The target is a DUF4326 domain-containing protein from Actinomycetes.

Target sequence: MTLIRPRRITRQRTRGWRKPAAAVIVDRTSRWGNPFTVAAALAASEDQARALCREQYRRWITEAVPGQPDVLGSGRRTFDRRWVRAHLHELRGRVLCCPCPAGSPCHADVLGELADLCA

Starting nanobody sequence: QVQLAESGGGLVQAGGSLRLSCAASGRTSGIYEMGWFRQAPGKERDFVAGILVGSGSTYYADSVKGRFTITRDNYKNTLYLQMDSLKPEDTAVYYCKGLAPDSETGFLYNVWGQGTLVTVSS

Predicted starting complex, target first:
């Protein structure tokens, strides 16, 4: 019997919180992170900024815009869309863990959608 | 790298119009987003309008929707802000901003212009 599980959970900063063993960290501490940050977004509100970052990630990872670089840097890390695309199958059926509030736009939504399309 | 230069600011009466320009120079082919911010005296810099390069999707702060229009001329690498039905509360220094990757490292960075003053008298 398989219980219904959320596709995405919020990474908590509270003492004692632990990531479920089956979940995958997809924030900027991992190779799954989004190089487009809320702080850099051209937006009127935080939720609009998150939605813009998600849209930029989707366009970048799917190569929807010709001529964009495969590797982007943000903060202290680089992110490689080729690596992500080659490993998307690893996220199929997995719970994705990021700091974004529940219900807010997040690039984890894009990762989950793309992973579920993998054969 | 990318450089931005604003122009078109000035003094205008309430109800009037102005068009701001932001000329982008340098390595402009890598720009992901461009937009306008403004800073009134004693206030923080606030978002006005933005455009995603490529798709052309535009978005606006609620305070300017229906009055301001952002456009970009891809051939001239120039961003425009058409400001209609101007109000005294639109008085501010207007800044152009771009998001671009560093040509050597690929790290995303913000570039800002020097600003152009818009004064709207009542």
């Amino acid at each position: 019997m398989t219980l219904i599980r959320p596709r995405r959970i919020t990474r908590q900063r509270t003492r004692g919180w632990r990531k479920p063993a089956a979940a995958v960290i997809v924030d900027r501490t991992s190779r799954w992170g989004n190089p487009f940050t809320v702080a850099a977004a051209l937006a009127a509100s935080e939720d609009q900024a998150r939605a813009l970052c998600r849209e930029q990630y989707r366009r970048w990872i799917t190569e929807a815009v010709p001529g964009q670089p495969d590797v982007l840097g943000s903060g202290r890390r680089t992110f490689d869309r080729r690596w992500v695309r080659a490993h998307l199958h690893e996220l199929r059926g997995r719970v994705l863990c990021c700091p974004c509030p529940a219900g807010s736009p997040c690039h984890a939504d894009v990762l989950g959608e793309l992973a579920d399309l993998c054969a | 790298q990318v450089q931005l230069a604003e122009s078109g600011g000035g003094l205008v009466q309430a109800g009037g119009s102005l068009r701001l320009s932001c000329a982008a120079s340098g390595r402009t082919s890598g720009i992901y987003e461009m937009g306008w911010f403004r800073q009134a005296p004693g206030k923080e810099r606030d978002f006005v309008a933005g455009i995603l390069v490529g798709s052309g999707s535009t978005y606006y702060a609620d305070s300017v929707k229906g009055r301001f229009t952002i456009t970009r001329d891809n051939y001239k690498n120039t961003l425009y802000l058409q400001m209609d039905s101007l109000k005294p509360e639109d008085t501010a220094v207007y800044y152009c901003k771009g998001l671009a990757p560093d040509s050597e490292t690929g790290f995303l960075y913000n570039v800002w212009g020097q600003g152009t003053l818009v004064t709207v008298s009542s």

No affinity measurements underlie what follows; the structures and outcomes are all predictions.

The first candidate, p.Gly54Ser + p.Gly106Leu + p.Phe107Tyr (numbered sequentially along the chain), is predicted to stabilize the complex greatly. In CDR2, Gly54 only grazes target Arg59, whereas serine hydrogen-bonds to it and rests against target Val65. In CDR3, Leu106 keeps the backbone hydrogen bond to target Gly73 and adds nonpolar contact with target Pro69 and Val71. Tyr107 preserves the ring's packing and gains a hydrogen bond to the backbone of target Arg77. Any of these gains could contribute, and all three substitutions pass into the incumbent, the best design so far.

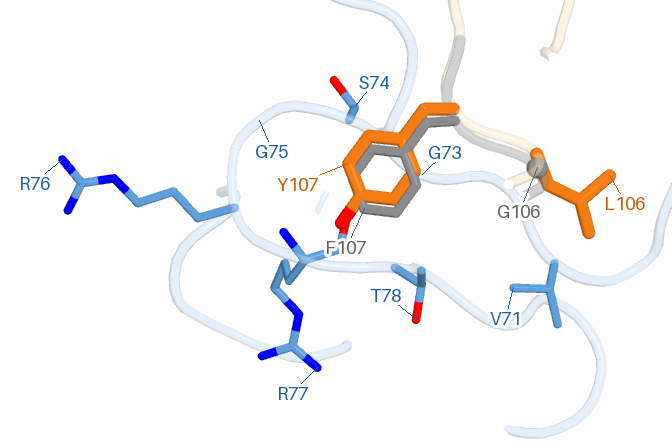
Substitutions p.Phe107Tyr + p.Gly106Leu are shown near target Val71, Gly73 and Arg77, with old side chains gray, new ones orange and target residues blue. Dashes in these pictures mark polar contacts in a single prediction; a bond that most other predictions lack is treated as absent in the text.

Applied to this incumbent, p.Leu52Ser + p.Leu108Tyr is predicted to destabilize the complex severely. Binder Leu52 in CDR2 lies against target Glu55 and Gln56, while Leu108 in CDR3 covers target Pro35 and Phe36. The candidate cannot be placed reliably, so its contacts are unknown. Serine may supply too little surface, or tyrosine too much bulk.

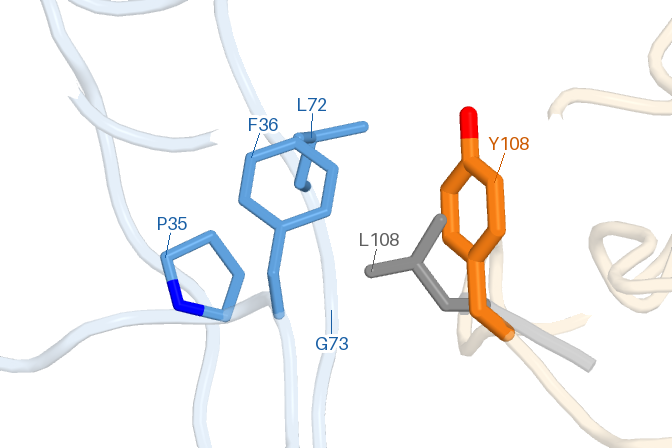
The p.Leu108Tyr site is shown with target Pro35, Phe36, Leu72 and Gly73.

The pair p.Tyr59Arg + p.Leu108His is predicted to destabilize the complex strongly. In CDR2, arginine retains tyrosine's contact with target Gln48 and Leu52 and adds a hydrogen bond to the backbone of target Leu42. His108 bonds to the backbone of target Pro35 and touches target Phe36 and Leu72, but loses leucine's backbone pairing with target Gly73. The new polar bonds may not repay that loss, although either substitution could be responsible.

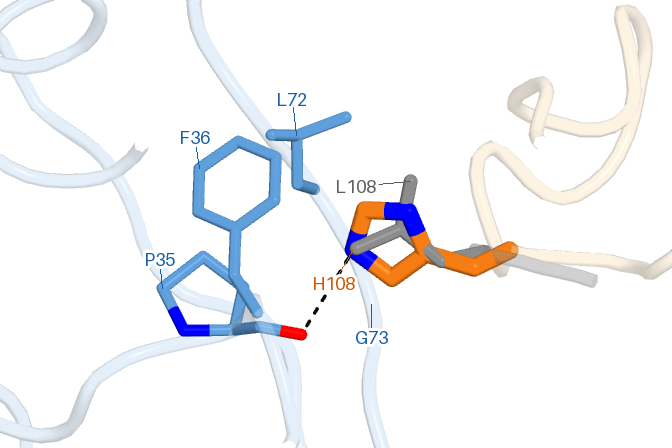
Target Pro35, Phe36, Leu72 and Gly73 surround p.Leu108His.

With p.Tyr59Met + p.Tyr107Asp, the prediction is a far less stable complex. Met59 still reaches target Gln48 but not target Leu52. Tyr107 lies along target Gly73, Ser74 and Thr78; aspartate keeps the Gly73 contact and bonds to the Ser74 backbone, but gives up target Thr78 and Arg77. Removing both rings probably costs more packing than small gains elsewhere restore.

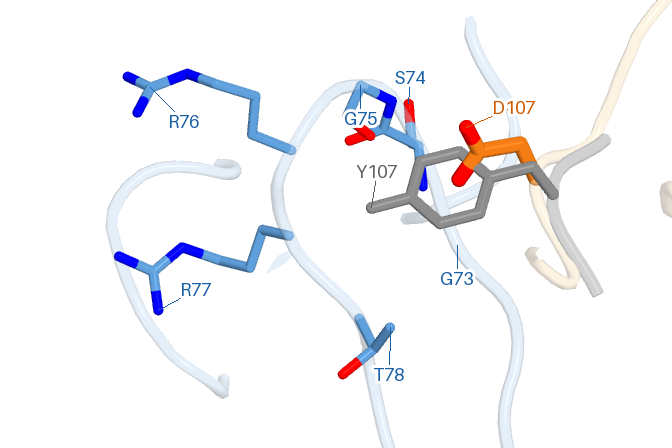
Substitution p.Tyr107Asp appears beside the target segment from Gly73 to Thr78.

Candidate p.Tyr32Gly + p.Leu52Phe + p.Tyr107Pro is predicted to destabilize the complex greatly. In the incumbent, Tyr32 of CDR1 sits against target Phe36, Gln68 and Leu72, a patch that glycine has no side chain to cover. Phenylalanine could also crowd binder position 52, and proline could distort CDR3. No dependable pose emerges to distinguish these possibilities.

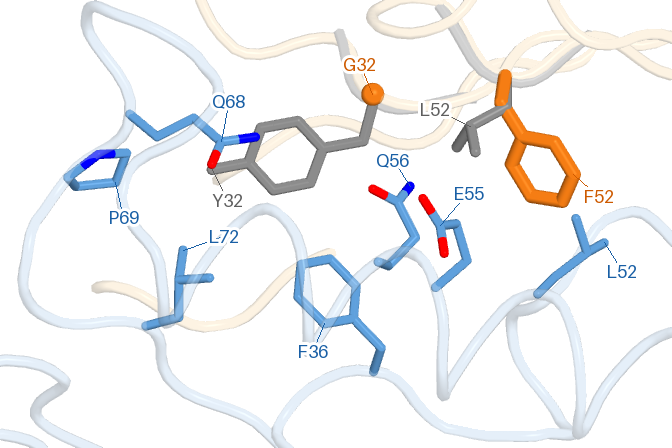
Laid onto the incumbent's pose, p.Tyr32Gly + p.Leu52Phe is shown near target Phe36, Glu55, Gln56 and Leu72.

Combining p.Tyr32Ser + p.Lys97Tyr + p.Asn110Met is predicted to destabilize the complex sharply. Serine removes the ring facing target Phe36. In CDR3, Lys97 flanks target Leu42 and Asn110 skims target Ala40 and Leu42, so bulkier replacements may fit poorly around that loop. This remains conjecture because the candidate's placement is uncertain.

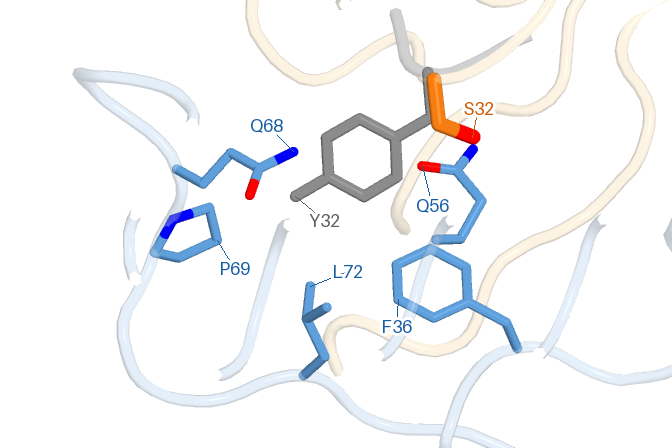
An overlay on the incumbent's pose shows p.Tyr32Ser with target Phe36, Gln68 and Leu72.

For p.Glu33Lys + p.Leu52Ile, a large destabilization is predicted. Glu33 in CDR1 hydrogen-bonds to target Gln56 and the backbone of target Leu42. Lysine reverses the charge and its side chain cannot accept hydrogen bonds, while isoleucine moves the branch point of the residue facing target Glu55 and Gln56. Either could matter, and modelling yields no trustworthy arrangement.

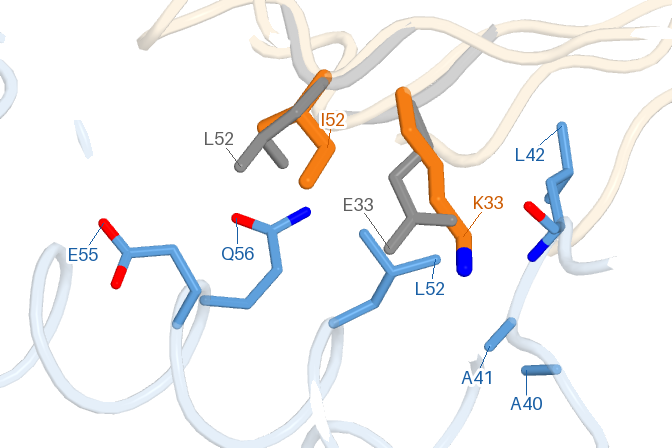
Substitutions p.Glu33Lys + p.Leu52Ile are superimposed on the incumbent's pose near target Leu42, Glu55 and Gln56.

Candidate p.Glu33Asp + p.Gly35Ser is predicted to destabilize the complex severely, and its binding geometry is unresolved. Aspartate keeps the charge but may be too short to reach glutamate's partners. Gly35, also in CDR1, lies just within reach of target Leu42, where even a small added side chain might intrude.

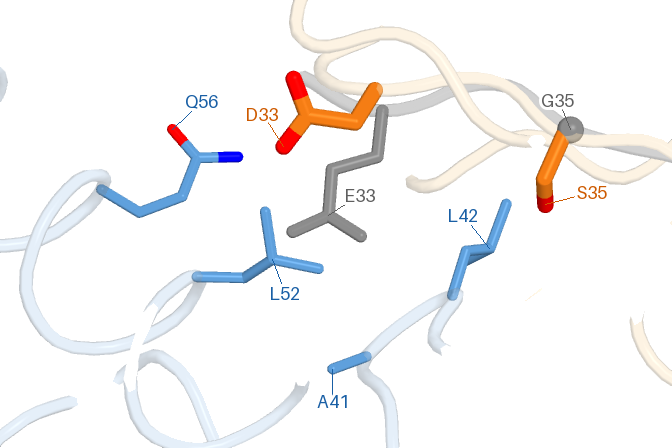
Target Ala41, Leu42 and Gln56 accompany p.Glu33Asp + p.Gly35Ser, laid onto the incumbent's pose.

The combination p.Gly35Ser + p.Tyr107Val is predicted to destabilize the complex heavily. No reliable pose results, but valine seems too short to span target Gly73 to Thr78 as tyrosine does. The recurrence of Ser35 casts suspicion on it too, without isolating its effect.

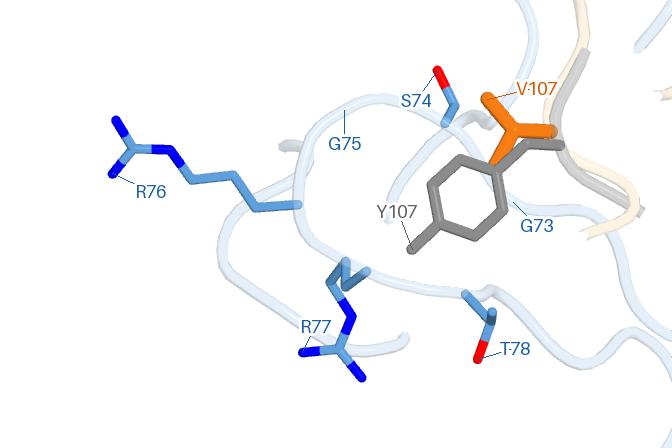
Substitution p.Tyr107Val is overlaid on the incumbent's pose along target Gly73 to Thr78.

Introducing p.Leu52Lys + p.Ser55Tyr + p.Asn110Gly is predicted to destabilize the complex greatly. Lysine might seem a match for nearby target Glu55, but it replaces a compact nonpolar contact with a flexible, charged one. Ser55 in CDR2 only brushes target Arg59, so tyrosine adds bulk at the margin, and Gly110 may loosen CDR3. The new contacts cannot be assigned with confidence.

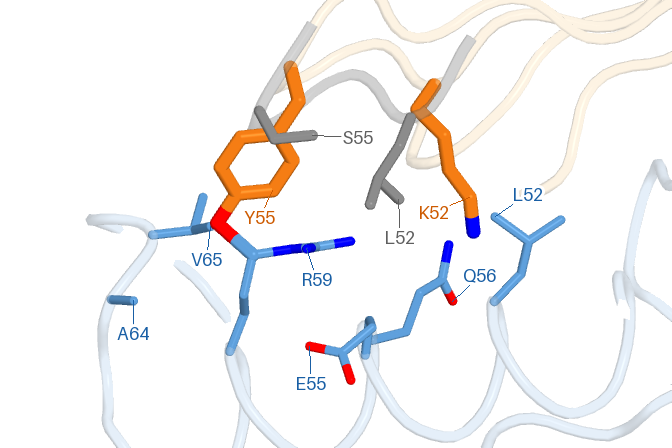
Substitutions p.Leu52Lys + p.Ser55Tyr are drawn with target Glu55, Gln56, Arg59 and Val65.

A much less stable complex is predicted for p.Gly35Val + p.Leu108His. Valine may crowd target Leu42, and histidine again puts a polar ring where leucine meets the nonpolar target Pro35 and Phe36. Both readings rest on the incumbent's structure, since this candidate has no well-defined pose.

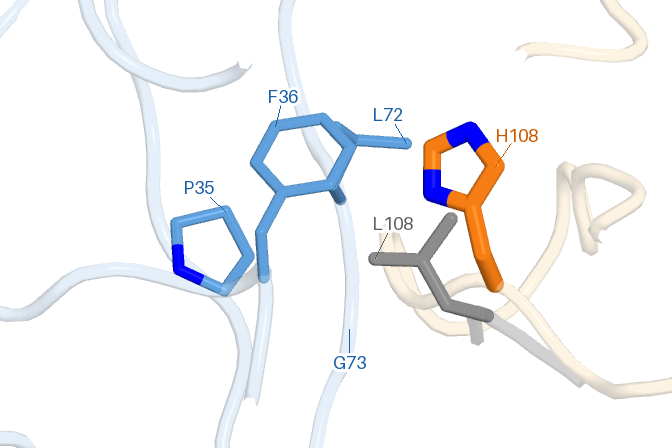
Placed on the incumbent's pose, p.Leu108His is shown beside target Pro35, Phe36 and Gly73.

Candidate p.Tyr32His + p.Tyr107Phe is predicted to destabilize the complex strongly. Histidine offers a smaller, more polar ring to target Phe36 and Leu72, while phenylalanine lacks the hydroxyl that presumably bonds to the backbone of target Arg77. Both positions stay aromatic, yet no convincing pose is found.

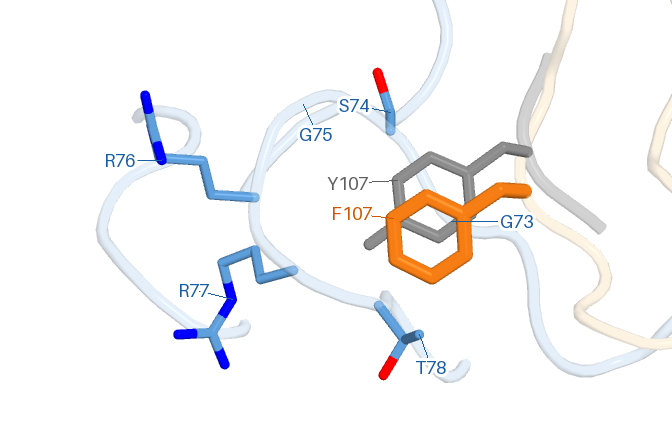
The p.Tyr107Phe site is drawn with target Gly73, Ser74, Arg77 and Thr78.

The pair p.Ser29Asp + p.Tyr107Phe is predicted to stabilize the complex, and both substitutions join the incumbent. Phe107 exchanges the hydrogen bond to target Arg77 for packing against that residue, and still lies along target Gly73, Ser74 and Thr78. Position 29 in CDR1 makes no persistent target contact before or after, so contacts cannot explain any contribution it makes. The hydroxyl at 107 appears dispensable, which makes His32 the likelier liability in the preceding candidate.

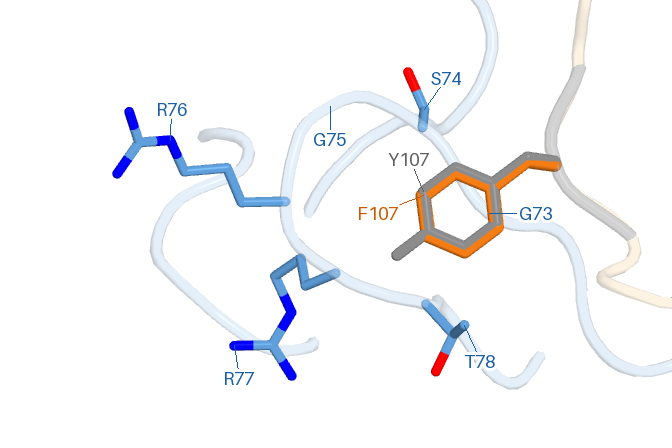
Target residues Gly73 through Thr78 are shown alongside p.Tyr107Phe.

Against the updated incumbent, p.Glu33Arg + p.Leu106Tyr is predicted to destabilize the complex severely. Arg33 still bonds to target Gln56 and touches target Leu42, but the hydrogen bond to the Leu42 backbone disappears, consistent with a need for an acceptor there. Tyr106 keeps target Pro69 and Gly73 but loses target Val71. Binder Ser54, Pro101 and Phe107 also shed contacts, suggesting a wider disturbance of the fit.

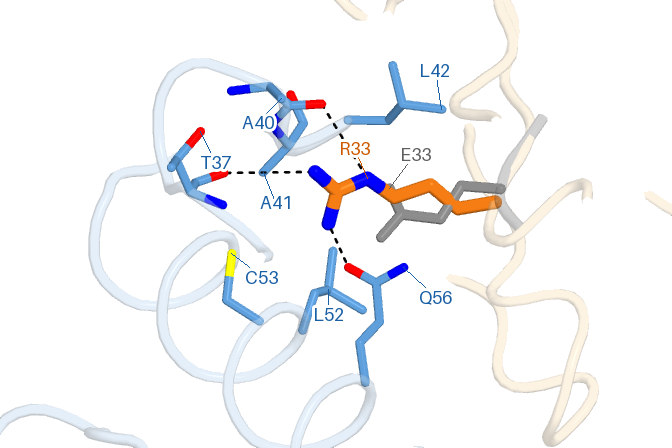
Substitution p.Glu33Arg is shown among target Ala40, Leu42, Leu52 and Gln56.

Candidate p.Tyr32Ile + p.Ser54Gly + p.Leu106Gly is predicted to destabilize the complex. Ile32 retains target Phe36 but no longer reaches target Gln68 or Leu72. Gly54 forfeits the hydrogen bond to target Arg59 and the contact with target Val65. Gly106 keeps its backbone pairing but leaves target Pro69 and Val71. The result fits a useful role for Ser54 and Leu106, though the change at 32 prevents a clean test.

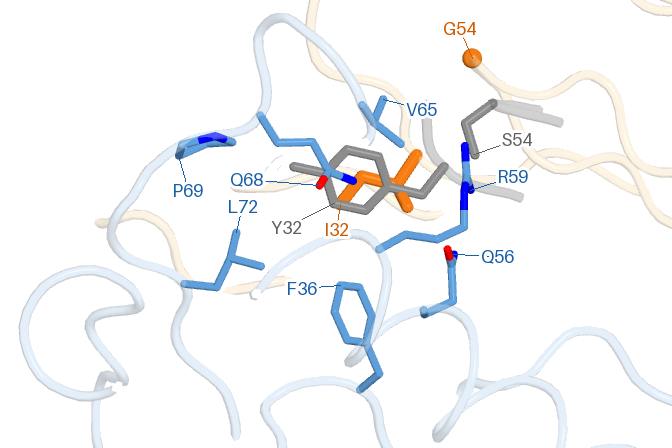
Target Phe36, Arg59, Val65, Gln68 and Leu72 are drawn around p.Tyr32Ile + p.Ser54Gly.

Together, p.Gly35Met + p.Lys97Phe are predicted to destabilize the complex greatly. Both positions border target Leu42, and the candidate settles into no credible pose. Hydrophobic groups suit a leucine in principle, but these may fill the space that the target side chain needs.

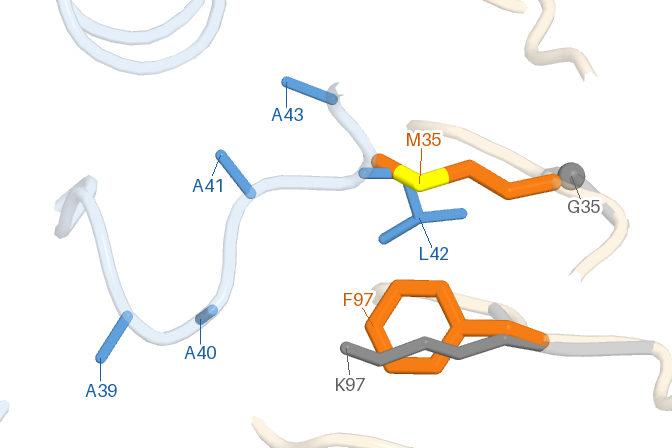
Substitutions p.Lys97Phe + p.Gly35Met are laid onto the incumbent's pose beside target Ala39 to Ala43.

Candidate p.Tyr32Met + p.Glu33Gln is predicted to stabilize the complex and becomes the incumbent. Met32 covers target Phe36, Gln68 and Leu72 as tyrosine does, so a ring appears unnecessary. Gln33 preserves the hydrogen bond to the backbone of target Leu42 and now packs against target Gln56 instead of bonding to it. Elsewhere, binder Leu52 gains contact with target Leu52, and the backbone of binder Ser54 bonds to target Arg59. A neutral amide may be easier to bury than a carboxylate, but neither substitution is tested alone.

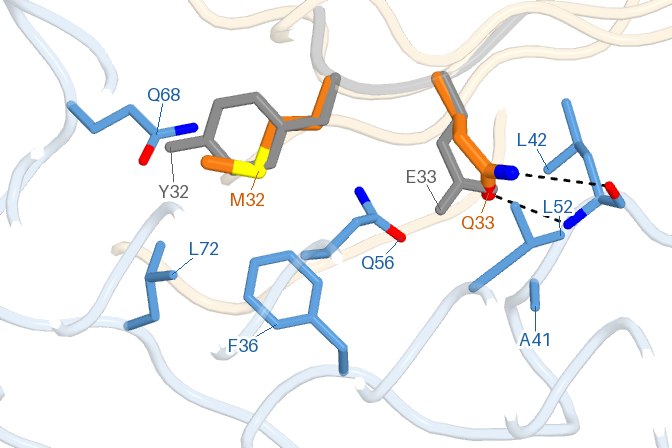
Substitutions p.Tyr32Met + p.Glu33Gln appear with target Phe36, Leu42, Gln56, Gln68 and Leu72.

This incumbent is the best design overall. Relative to the start it carries p.Ser29Asp + p.Tyr32Met + p.Glu33Gln + p.Gly54Ser + p.Gly106Leu, with position 107 back at phenylalanine. The set is predicted to stabilize the complex greatly, and the interface is modelled with confidence.

Final nanobody sequence: QVQLAESGGGLVQAGGSLRLSCAASGRTDGIMQMGWFRQAPGKERDFVAGILVSSGSTYYADSVKGRFTITRDNYKNTLYLQMDSLKPEDTAVYYCKGLAPDSETLFLYNVWGQGTLVTVSS

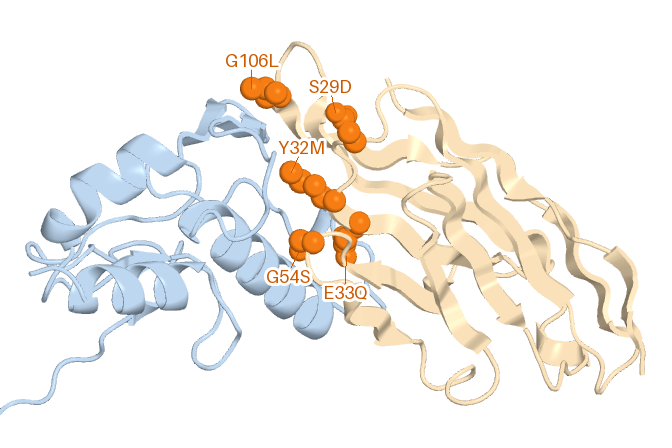
The whole final complex is shown with the target pale blue, the binder pale orange and the side chains that differ from the start as orange spheres.

The predictions favor a binder that encloses target Leu42 without crowding it. Framework Phe37 and Phe47 and CDR3 Lys97 surround that residue, Gly35 appears to leave it room, and Gln33 and Tyr59 hydrogen-bond to its backbone, with Asn110 bonding to nearby target Ala40. Binder position 33 seems to need an acceptor with the reach of glutamine or glutamate.

Along target Pro69 to Thr78, the favored CDR3 pairs its backbone with target Gly73 through positions 106 and 108, carrying leucine at both and an aromatic ring at 107. Leu108 also meets target Phe36, as does position 32, where a long, largely nonpolar methionine or tyrosine extends to target Gln68 and Leu72. In CDR2, the predictions favor Leu52 and Tyr59 against the target helix and a small hydrogen-bonding Ser54 beside target Arg59.

Candidates fare worse in prediction when they put a positive or shorter residue at 33, add a side chain at 35, place a ring at 97, shorten 32, remove the ring at 107, or replace binder Leu52, Tyr59 or Leu108. Each of these changes comes with other substitutions, so they are best read as likely liabilities whose individual costs remain unknown.